Nanobody substitutions against an Actinomycetes transcriptional regulator

Target, a transcriptional regulator from Actinomycetes (possibly a single domain): MTEQRIRFRDLKHYETVEDLDELTGPAHGTVTLPVSVFWSGVTRTFDLDNPSHRAQVYSSVLTNGYGPQMREFVNRDRFIEDWSRLRLDQRIVDLWTSRHPVLAGIEREW

Starting nanobody, numbered sequentially along the chain: QVQLVESGGGLVQPGRSLRLSCAASGYNVEFYNSAWYRQAPGKQRELVASIYVTDMTEYADSVKGRFTISRDNGKNTVYLQMNSLKPEDTAVYYCNVNGLDYWGQGTQVTVSS

Predicted structure:
């Protein structure tokens, strides 16, 4: 069996925003994610009114995006609404809860 | 260290099935998007199937209805079930996490009479 070593460096550089009020993305409608944020999909267009689509958008942006994508694609109120059930690497959860008290006060399901 | 190990390729006749496996270590597949890509000789690498953190799946049109991507979080493994194989499916198949900057050796699938 041939093993392939993967450099995990690119998956380890997570960032957040300084203030959740910077998250001025759309609350409704469709969005198309850039390939830099959503690379595994055949389609990159999602309906934010569908809870599963919205969760996929937010998890992808937090995991693979940086400040500009977060500000462009994440809506503050919808993100707080979804926070408890977003499937995120613990390092992302720790970063965002350490910087944003409103998130730290939300009991997570995961 | 993160490792991905691909297996399950082989030589099969048209119409038969194969199941590819991508065993991961060093991270938990549950929290990342995963995908299978393929590349035939002289062609560009193309996305075949994706499974998202939310368990949503998507497929290239050429494989829709024939291939199924799945994930077993307990085994930290991503699968590609390939049914009704055609000669056009002949390629090296690669699994990938997060879709960027990570390419392995892959596993060869050959569909031939």
């Amino acid at each position: 069996m041939t093993e392939q070593r993967i450099r995990f460096r690119d998956l380890k550089h997570y960032e957040t925003v300084e203030d959740l009020d910077e998250l001025t993305g759309p609350a409704h409608g469709t969005v198309t994610l850039p390939v830099s944020v959503f690379w595994s999909g055949v389609t990159r267009t999602f309906d934010l009114d569908n809870p599963s689509h919205r969760a996929q958008v937010y998890s992808s942006v937090l995991t693979n995006g940086y400040g500009p994508q977060m500000r462009e694609f994440v809506n503050r109120d919808r993100f707080i609404e979804d926070w408890s059930r977003l499937r995120l690497d613990q390092r992302i959860v720790d970063l965002w809860t350490s910087r944003h008290p409103v998130l730290a006060g939300i009991e997570r399901e995961w | 260290q993160v490792q991905l190990v691909e297996s399950g390729g082989g030589l099969v006749q048209p119409g038969r099935s194969l199941r590819l496996s991508c065993a991961a270590s060093g991270y938990n597949v549950e929290f990342y998007n995963s995908a299978w890509y393929r590349q035939a000789p002289g062609k560009q690498r193309e996305l075949v199937a994706s499974i998202y953190v939310t368990d949503m799946t998507e497929y290239a049109d050429s494989v829709k209805g024939r291939f199924t991507i799945s994930r077993d979080n307990g085994k930290n493994t991503v699968y590609l079930q390939m049914n009704s194989l055609k000669p056009e499916d002949t390629a090296v198949y690669y699994c990938n996490v997060n879709g960027l900057d990570y390419w392995g050796q892959g596993t060869q699938v050959t569909v031939s009479s």

All structures and binding effects described here are computed predictions, not laboratory measurements.

Round 1. The starting nanobody is the first template, meaning the best design so far. What does Gly99Leu in its CDR3 do? Prediction: It comes out about level. Glycine only grazes target Trp39, whereas leucine rests against both Trp39 and Asn64. Binder Tyr102 loses contact with target Arg7, which may offset the gain. The template is unchanged.

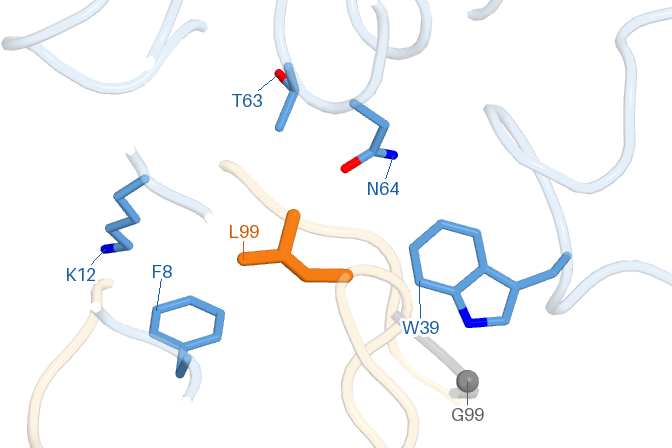
Gly99Leu near target Trp39 and Asn64, with the old binder overlaid on the new pose; close-ups show old side chains gray, new ones orange and target residues blue. Dashes in these pictures mark polar contacts in a single prediction; the description keeps to bonds found in a majority of the models.

Round 2. How do Tyr52Trp and Thr54Asp in CDR2 fare with Asn98Ser in CDR3? Prediction: The variant is expected to be a much weaker binder and is dropped. In the template, Tyr52 touches target Phe38, Gly41 and Gln56, Thr54 hydrogen-bonds to Gln56, and Asn98 to Trp39 and Asn64. The variant cannot be placed reliably, and no single substitution can be blamed.

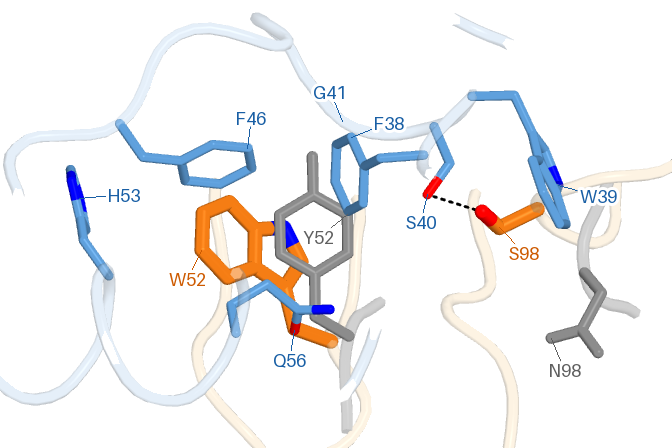
Tyr52Trp and Asn98Ser with target Phe38, Trp39 and Gln56.

Round 3. What if Tyr52Trp instead accompanies Glu30Thr in CDR1 and Asn98Val? Prediction: The set is computed to be roughly neutral, so the template stays. Position 30 remains peripheral. Trp52 keeps target Phe38 and Gln56 while trading Gly41 for Arg44 and Phe46, and Val98 still touches Trp39 but loses asparagine's hydrogen bonds. Since tryptophan can fit, Asp54 or Ser98 is the likelier cause of the previous result.

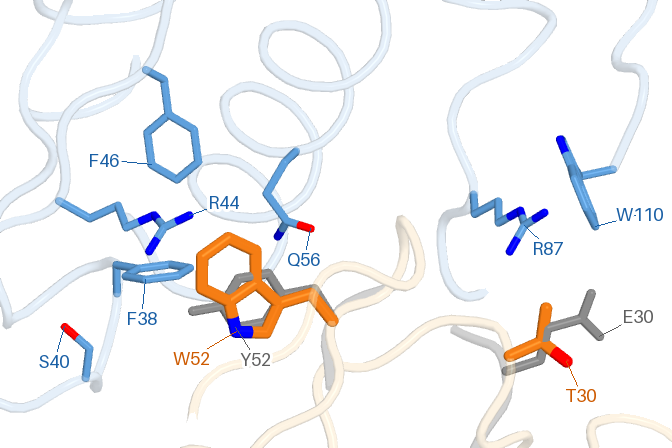
Tyr52Trp and Glu30Thr with target Phe38, Arg44, Phe46 and Arg87.

Round 4. What follows from Asn33Asp in CDR1? Prediction: It comes out ahead and becomes the template. Aspartate keeps the hydrogen bond to target Gln56 but gives up contact with Trp39. Nearby, binder Met56 gains contact with Gln56, while binder Val53 loses a backbone bond to it. A charged carboxylate may be the better hydrogen-bond acceptor here, though the contacts are mixed.

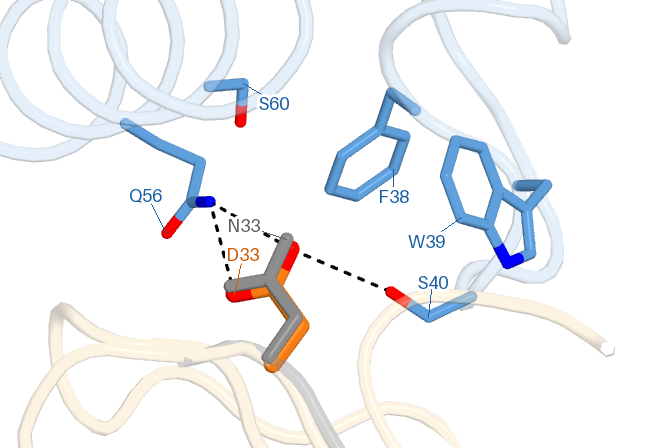
Asn33Asp with target Trp39, Ser40 and Gln56.

Round 5. How does Glu58Tyr in CDR2 compare? Prediction: This design is expected to be a stronger binder and is carried forward. Glutamate hydrogen-bonds to target Val42 and Thr43, whereas tyrosine simply lies against Val42. An aromatic ring may suit that nonpolar side chain, but contacts are only lost, so they do not explain the gain.

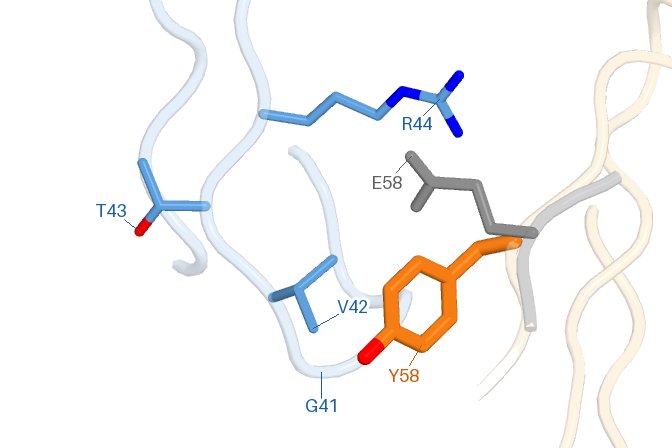
Glu58Tyr beside target Val42 and Thr43.

Round 6. What happens with Val53Asp, Tyr58Ile and Gly99Arg together? Prediction: They fall far behind in the prediction and are discarded. The template's Val53 touches target Arg87 and bonds to it through the backbone, Tyr58 meets Val42, and Gly99 skims Trp39. Adding charge at the small, uncharged positions 53 and 99 could be costly, but no dependable complex emerges to show it.

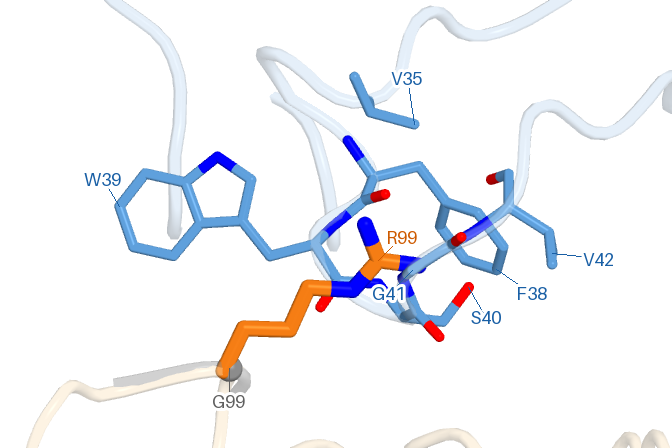
Gly99Arg near target Trp39, with the variant overlaid on the earlier pose.

Round 7. What about Asp33Gln, Tyr52Phe and Met56Leu? Prediction: The combination is computed to be highly unfavorable, and the template stands. It lengthens the side chain bonded to target Gln56, removes the hydroxyl from a tyrosine now bonded to Arg44, and puts a branched residue where methionine meets Phe46 and His53. Any of these could matter, since the variant's placement is uncertain.

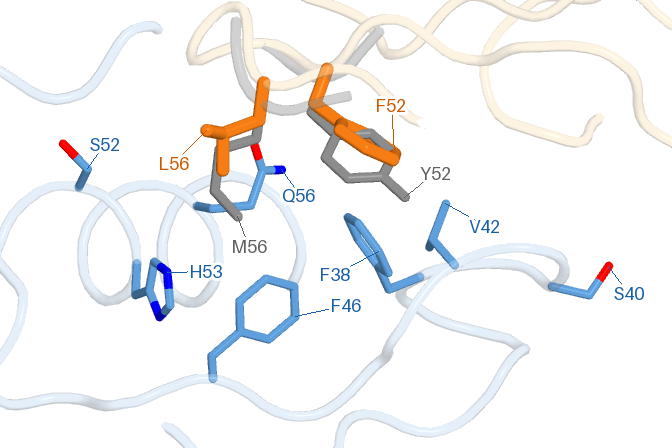
Tyr52Phe and Met56Leu with target Phe38, Phe46, His53 and Gln56.

Round 8. Where does Ser50Asp in CDR2 lead? Prediction: It comes out far behind and is not kept. Serine only brushes target Ser40, while aspartate presses against it and hydrogen-bonds to the Gly41 backbone. The added contacts do not explain the loss, but stripping water from a carboxylate with no positive partner may cost more than the bond returns.

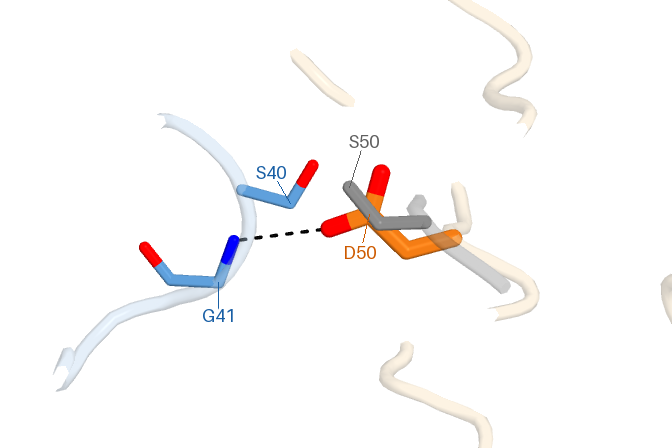
Ser50Asp beside target Ser40 and Gly41.

Round 9. What is the effect of Thr54Gly? Prediction: A much weaker binder is expected, so threonine stays. It sits against target Ala55 and Gln56 in a helix, bonding to Gln56 through both backbone and side chain. Glycine hardly reaches the target, and binder Asp33 and Tyr52 also lose Gln56. A side chain here probably fills space and steadies the loop.

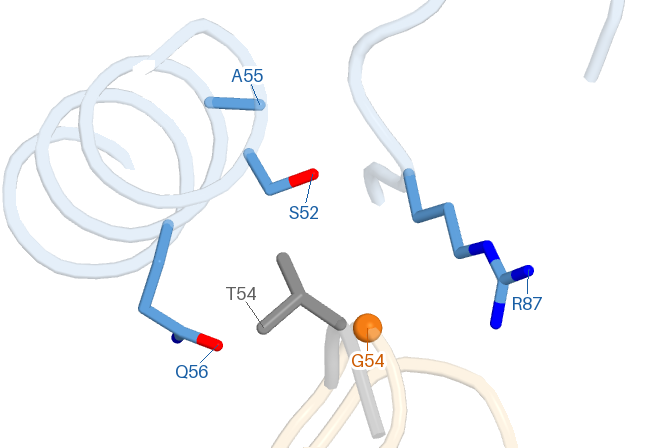
Thr54Gly with target Ala55, Gln56 and Arg87.

Round 10. How does Tyr32His in CDR1 fare with Tyr52Phe and Met56Leu? Prediction: The variant lands far behind in the prediction and is set aside. Tyr32 touches target Phe8, Thr63 and Asp89 and hydrogen-bonds to Tyr14, Asp89 and Arg91; the shorter histidine retains only Phe8 and Asp89. Phe52 loses target Ser40 and Arg44, and Leu56 trades Phe46 and His53 for Gln56. The broken network at 32 is a plausible cause, but the other substitutions also appear in round 7 and remain suspect.

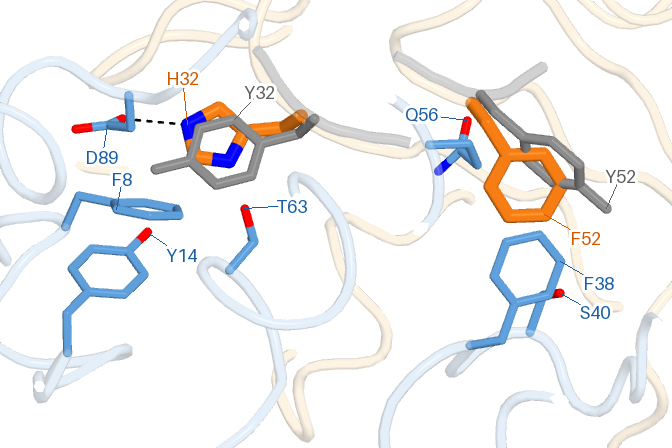
Tyr32His and Tyr52Phe with target Tyr14, Phe38, Gln56 and Asp89.

Round 11. What does Tyr32Glu do alone? Prediction: It is computed to be very unfavorable and is dropped. No trustworthy binding arrangement is found. Glutamate lacks the ring that meets target Phe8 and Thr63, and it would bring negative charge toward Asp89. As with histidine, tyrosine's reach and hydroxyl are probably missed.

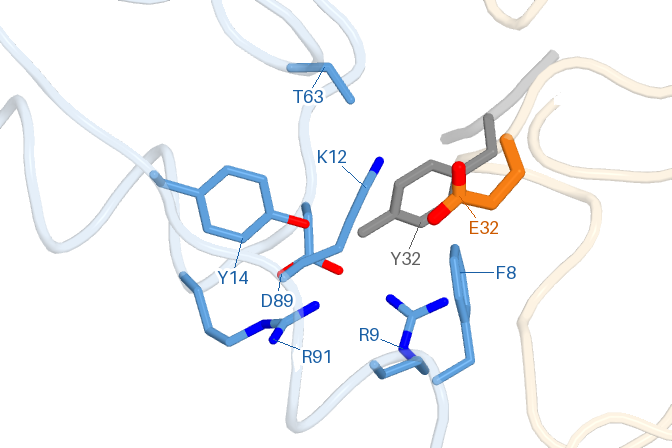
Tyr32Glu with target Phe8, Tyr14, Asp89 and Arg91.

Round 12. What comes of Gly26Glu in CDR1, Thr54Val and Asn98Asp? Prediction: Together they come out ahead and form the new template. Glu26 hydrogen-bonds to the backbone of target Phe8, which glycine scarcely reaches. Val54, similar in shape to threonine, keeps Ala55 and the backbone bond to Gln56 without a hydroxyl. Asp98 keeps the bond to target Asn64, adds a backbone bond to Trp39 and forms a salt bridge with Lys12. Binder Asp33 also gains a bond to target Ser40, while binder Tyr32 loses its bond to Arg91. The credit cannot be divided.

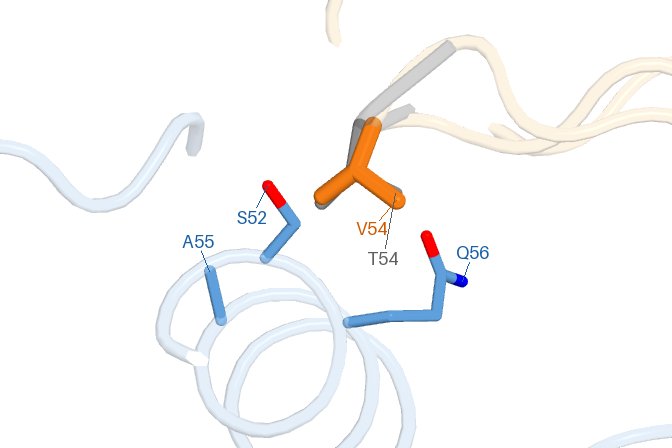
Thr54Val beside target Ser52, Ala55 and Gln56.

Round 13. What changes with Glu26Ser? Prediction: The design is expected to be a far weaker binder, so glutamate remains. Serine loses the bond to the target's Phe8 backbone, the nanobody shifts, and binder Leu100 and Tyr102 lose target Lys12 and Leu11, respectively. In this template, glutamate's length, and perhaps its charge near target Arg7, seems to help hold the pose.

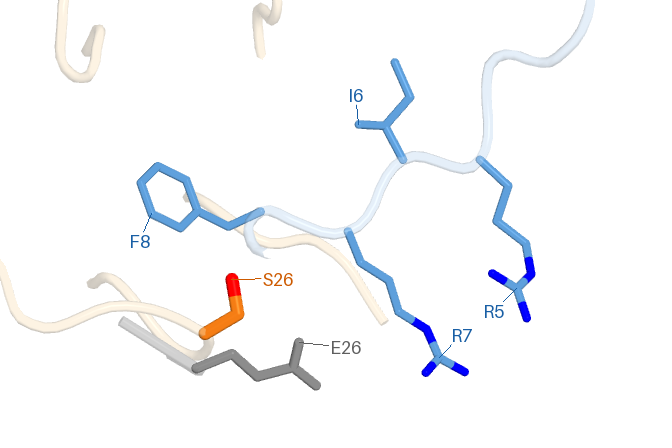
Glu26Ser with target Arg5, Arg7 and Phe8.

Round 14. How do Tyr59Arg in CDR2 and Leu100Gly in CDR3 perform? Prediction: The pair is computed to be favorable and enters the template. Neither residue at 59 makes steady contact, and Gly100 gives up leucine's contacts with target Phe8, Leu11 and Lys12. Binder Gln3 gains Phe8, but binder Asp98 loses Lys12 and Asn64. Glycine might relax the loop, but the contacts neither explain the gain nor separate the substitutions.

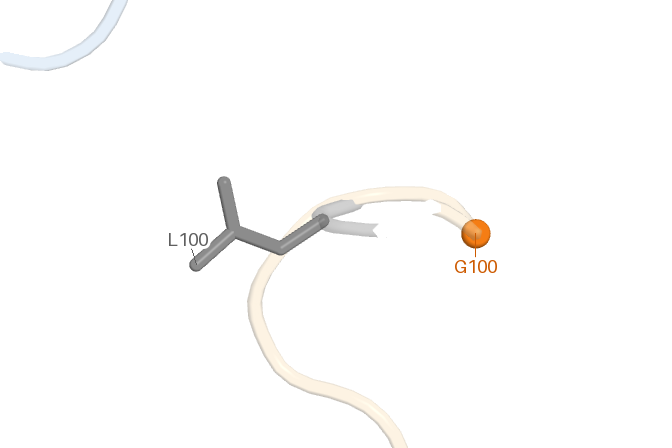
Leu100Gly, with the old binder overlaid on the new pose and no target residue near enough to draw.

Round 15. What results from Asp33Thr with Ser50Asp? Prediction: They come out far behind, leaving the template as it is. Asp33 hydrogen-bonds to target Ser40 and Gln56, and Ser50 now bonds to the Ser40 backbone. The variant's position is unresolved. Ser50Asp alone is computed to be very unfavorable in round 8, so this says little about Thr33.

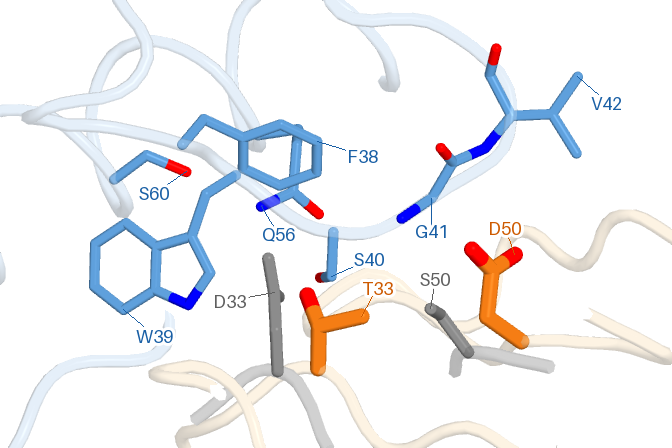
Asp33Thr and Ser50Asp with target Trp39, Ser40 and Gln56.

Round 16. How does the design respond to Tyr52Lys and Asp55Glu in CDR2 plus Tyr102Ala in CDR3? Prediction: A much weaker binder is expected, and none is kept. The set removes aromatic rings from beside target Phe38 and Leu11 and lengthens the acid paired with Arg87. Lost nonpolar contact is a reasonable guess, but there is no reliable structure to check.

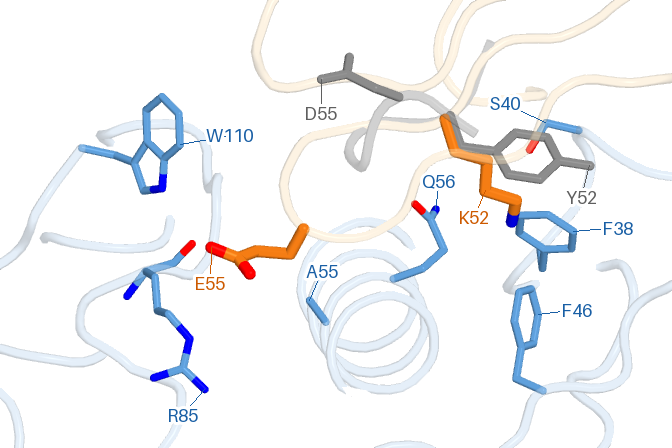
Tyr52Lys and Asp55Glu near target Phe38 and Gln56, with the variant overlaid on the earlier pose.

Round 17. What does Val54Tyr bring? Prediction: It finishes far behind in the prediction, and valine stays. Tyrosine keeps valine's contacts with target Ala55 and Gln56 and adds a hydrogen bond to the Arg87 backbone, while binder Gln3 loses target Phe8. The local contacts do not account for the drop; the bulky ring may strain the fit against the helix.

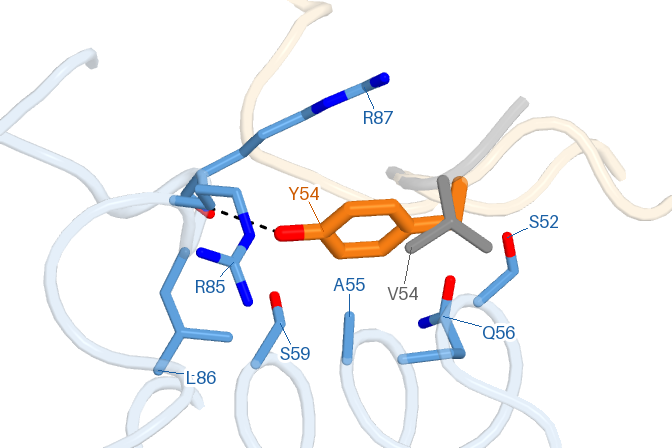
Val54Tyr with target Ala55, Gln56 and Arg87.

Round 18. What is the effect of Asp55Val? Prediction: It is computed to be strongly unfavorable and is not adopted. Aspartate forms a salt bridge with target Arg87, which valine cannot, and the complex becomes uncertain. Binder Arg71 also lies near Arg87, so the acid may additionally ease repulsion between the arginines.

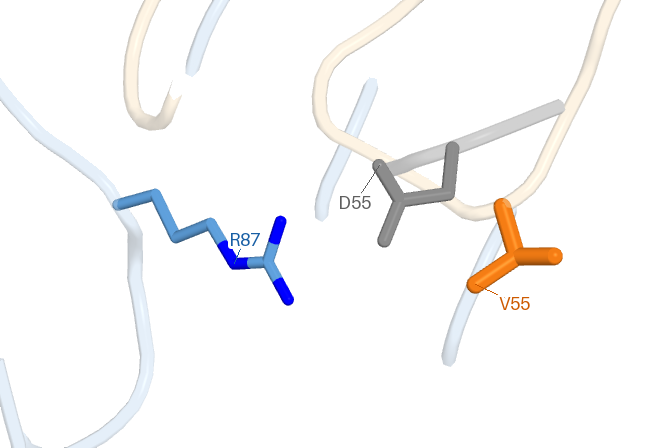
Asp55Val beside target Arg87, with the variant overlaid on the earlier pose.

The best design is the template from round 14, carrying Gly26Glu, Asn33Asp, Thr54Val, Glu58Tyr, Tyr59Arg, Asn98Asp and Leu100Gly. It is expected to be a much stronger binder than the starting nanobody, and its interface is modelled with confidence.

Final sequence: QVQLVESGGGLVQPGRSLRLSCAASEYNVEFYDSAWYRQAPGKQRELVASIYVVDMTYRADSVKGRFTISRDNGKNTVYLQMNSLKPEDTAVYYCNVDGGDYWGQGTQVTVSS

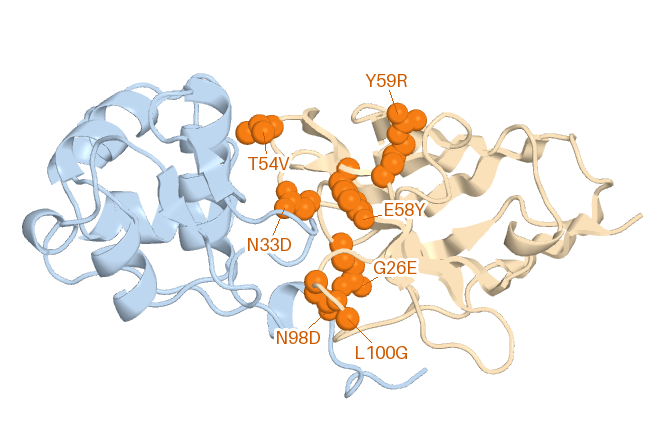
The final complex, with the target pale blue, the binder pale orange and side chains that differ from the start as orange spheres.

The predictions favor an interface carried mainly by CDR1 and CDR2. In CDR1, they favor tyrosine at 32, bonded to target Tyr14, Asp89 and Arg91, and aspartate at 33, bonded to Ser40 and Gln56. Glutamate is preferred to serine at 26, where it finally rests against target Arg7.

In CDR2, they favor small, neutral serine at 50, tyrosine or possibly tryptophan at 52 against target Phe38, and a compact, branched residue at 54 against Ala55 and Gln56. Aspartate at 55 pairs with target Arg87, and tyrosine at 58 covers Val42. CDR3 appears more tolerant, with no lasting need for the contacts of binder residues 98 and 100.

The predictions argue against glutamate at binder position 32, aspartate at 50, glycine or tyrosine at 54, and removing the charge at 55. They also caution against judging by added contacts alone, since Asp50 and Tyr54 gain hydrogen bonds yet come out far behind.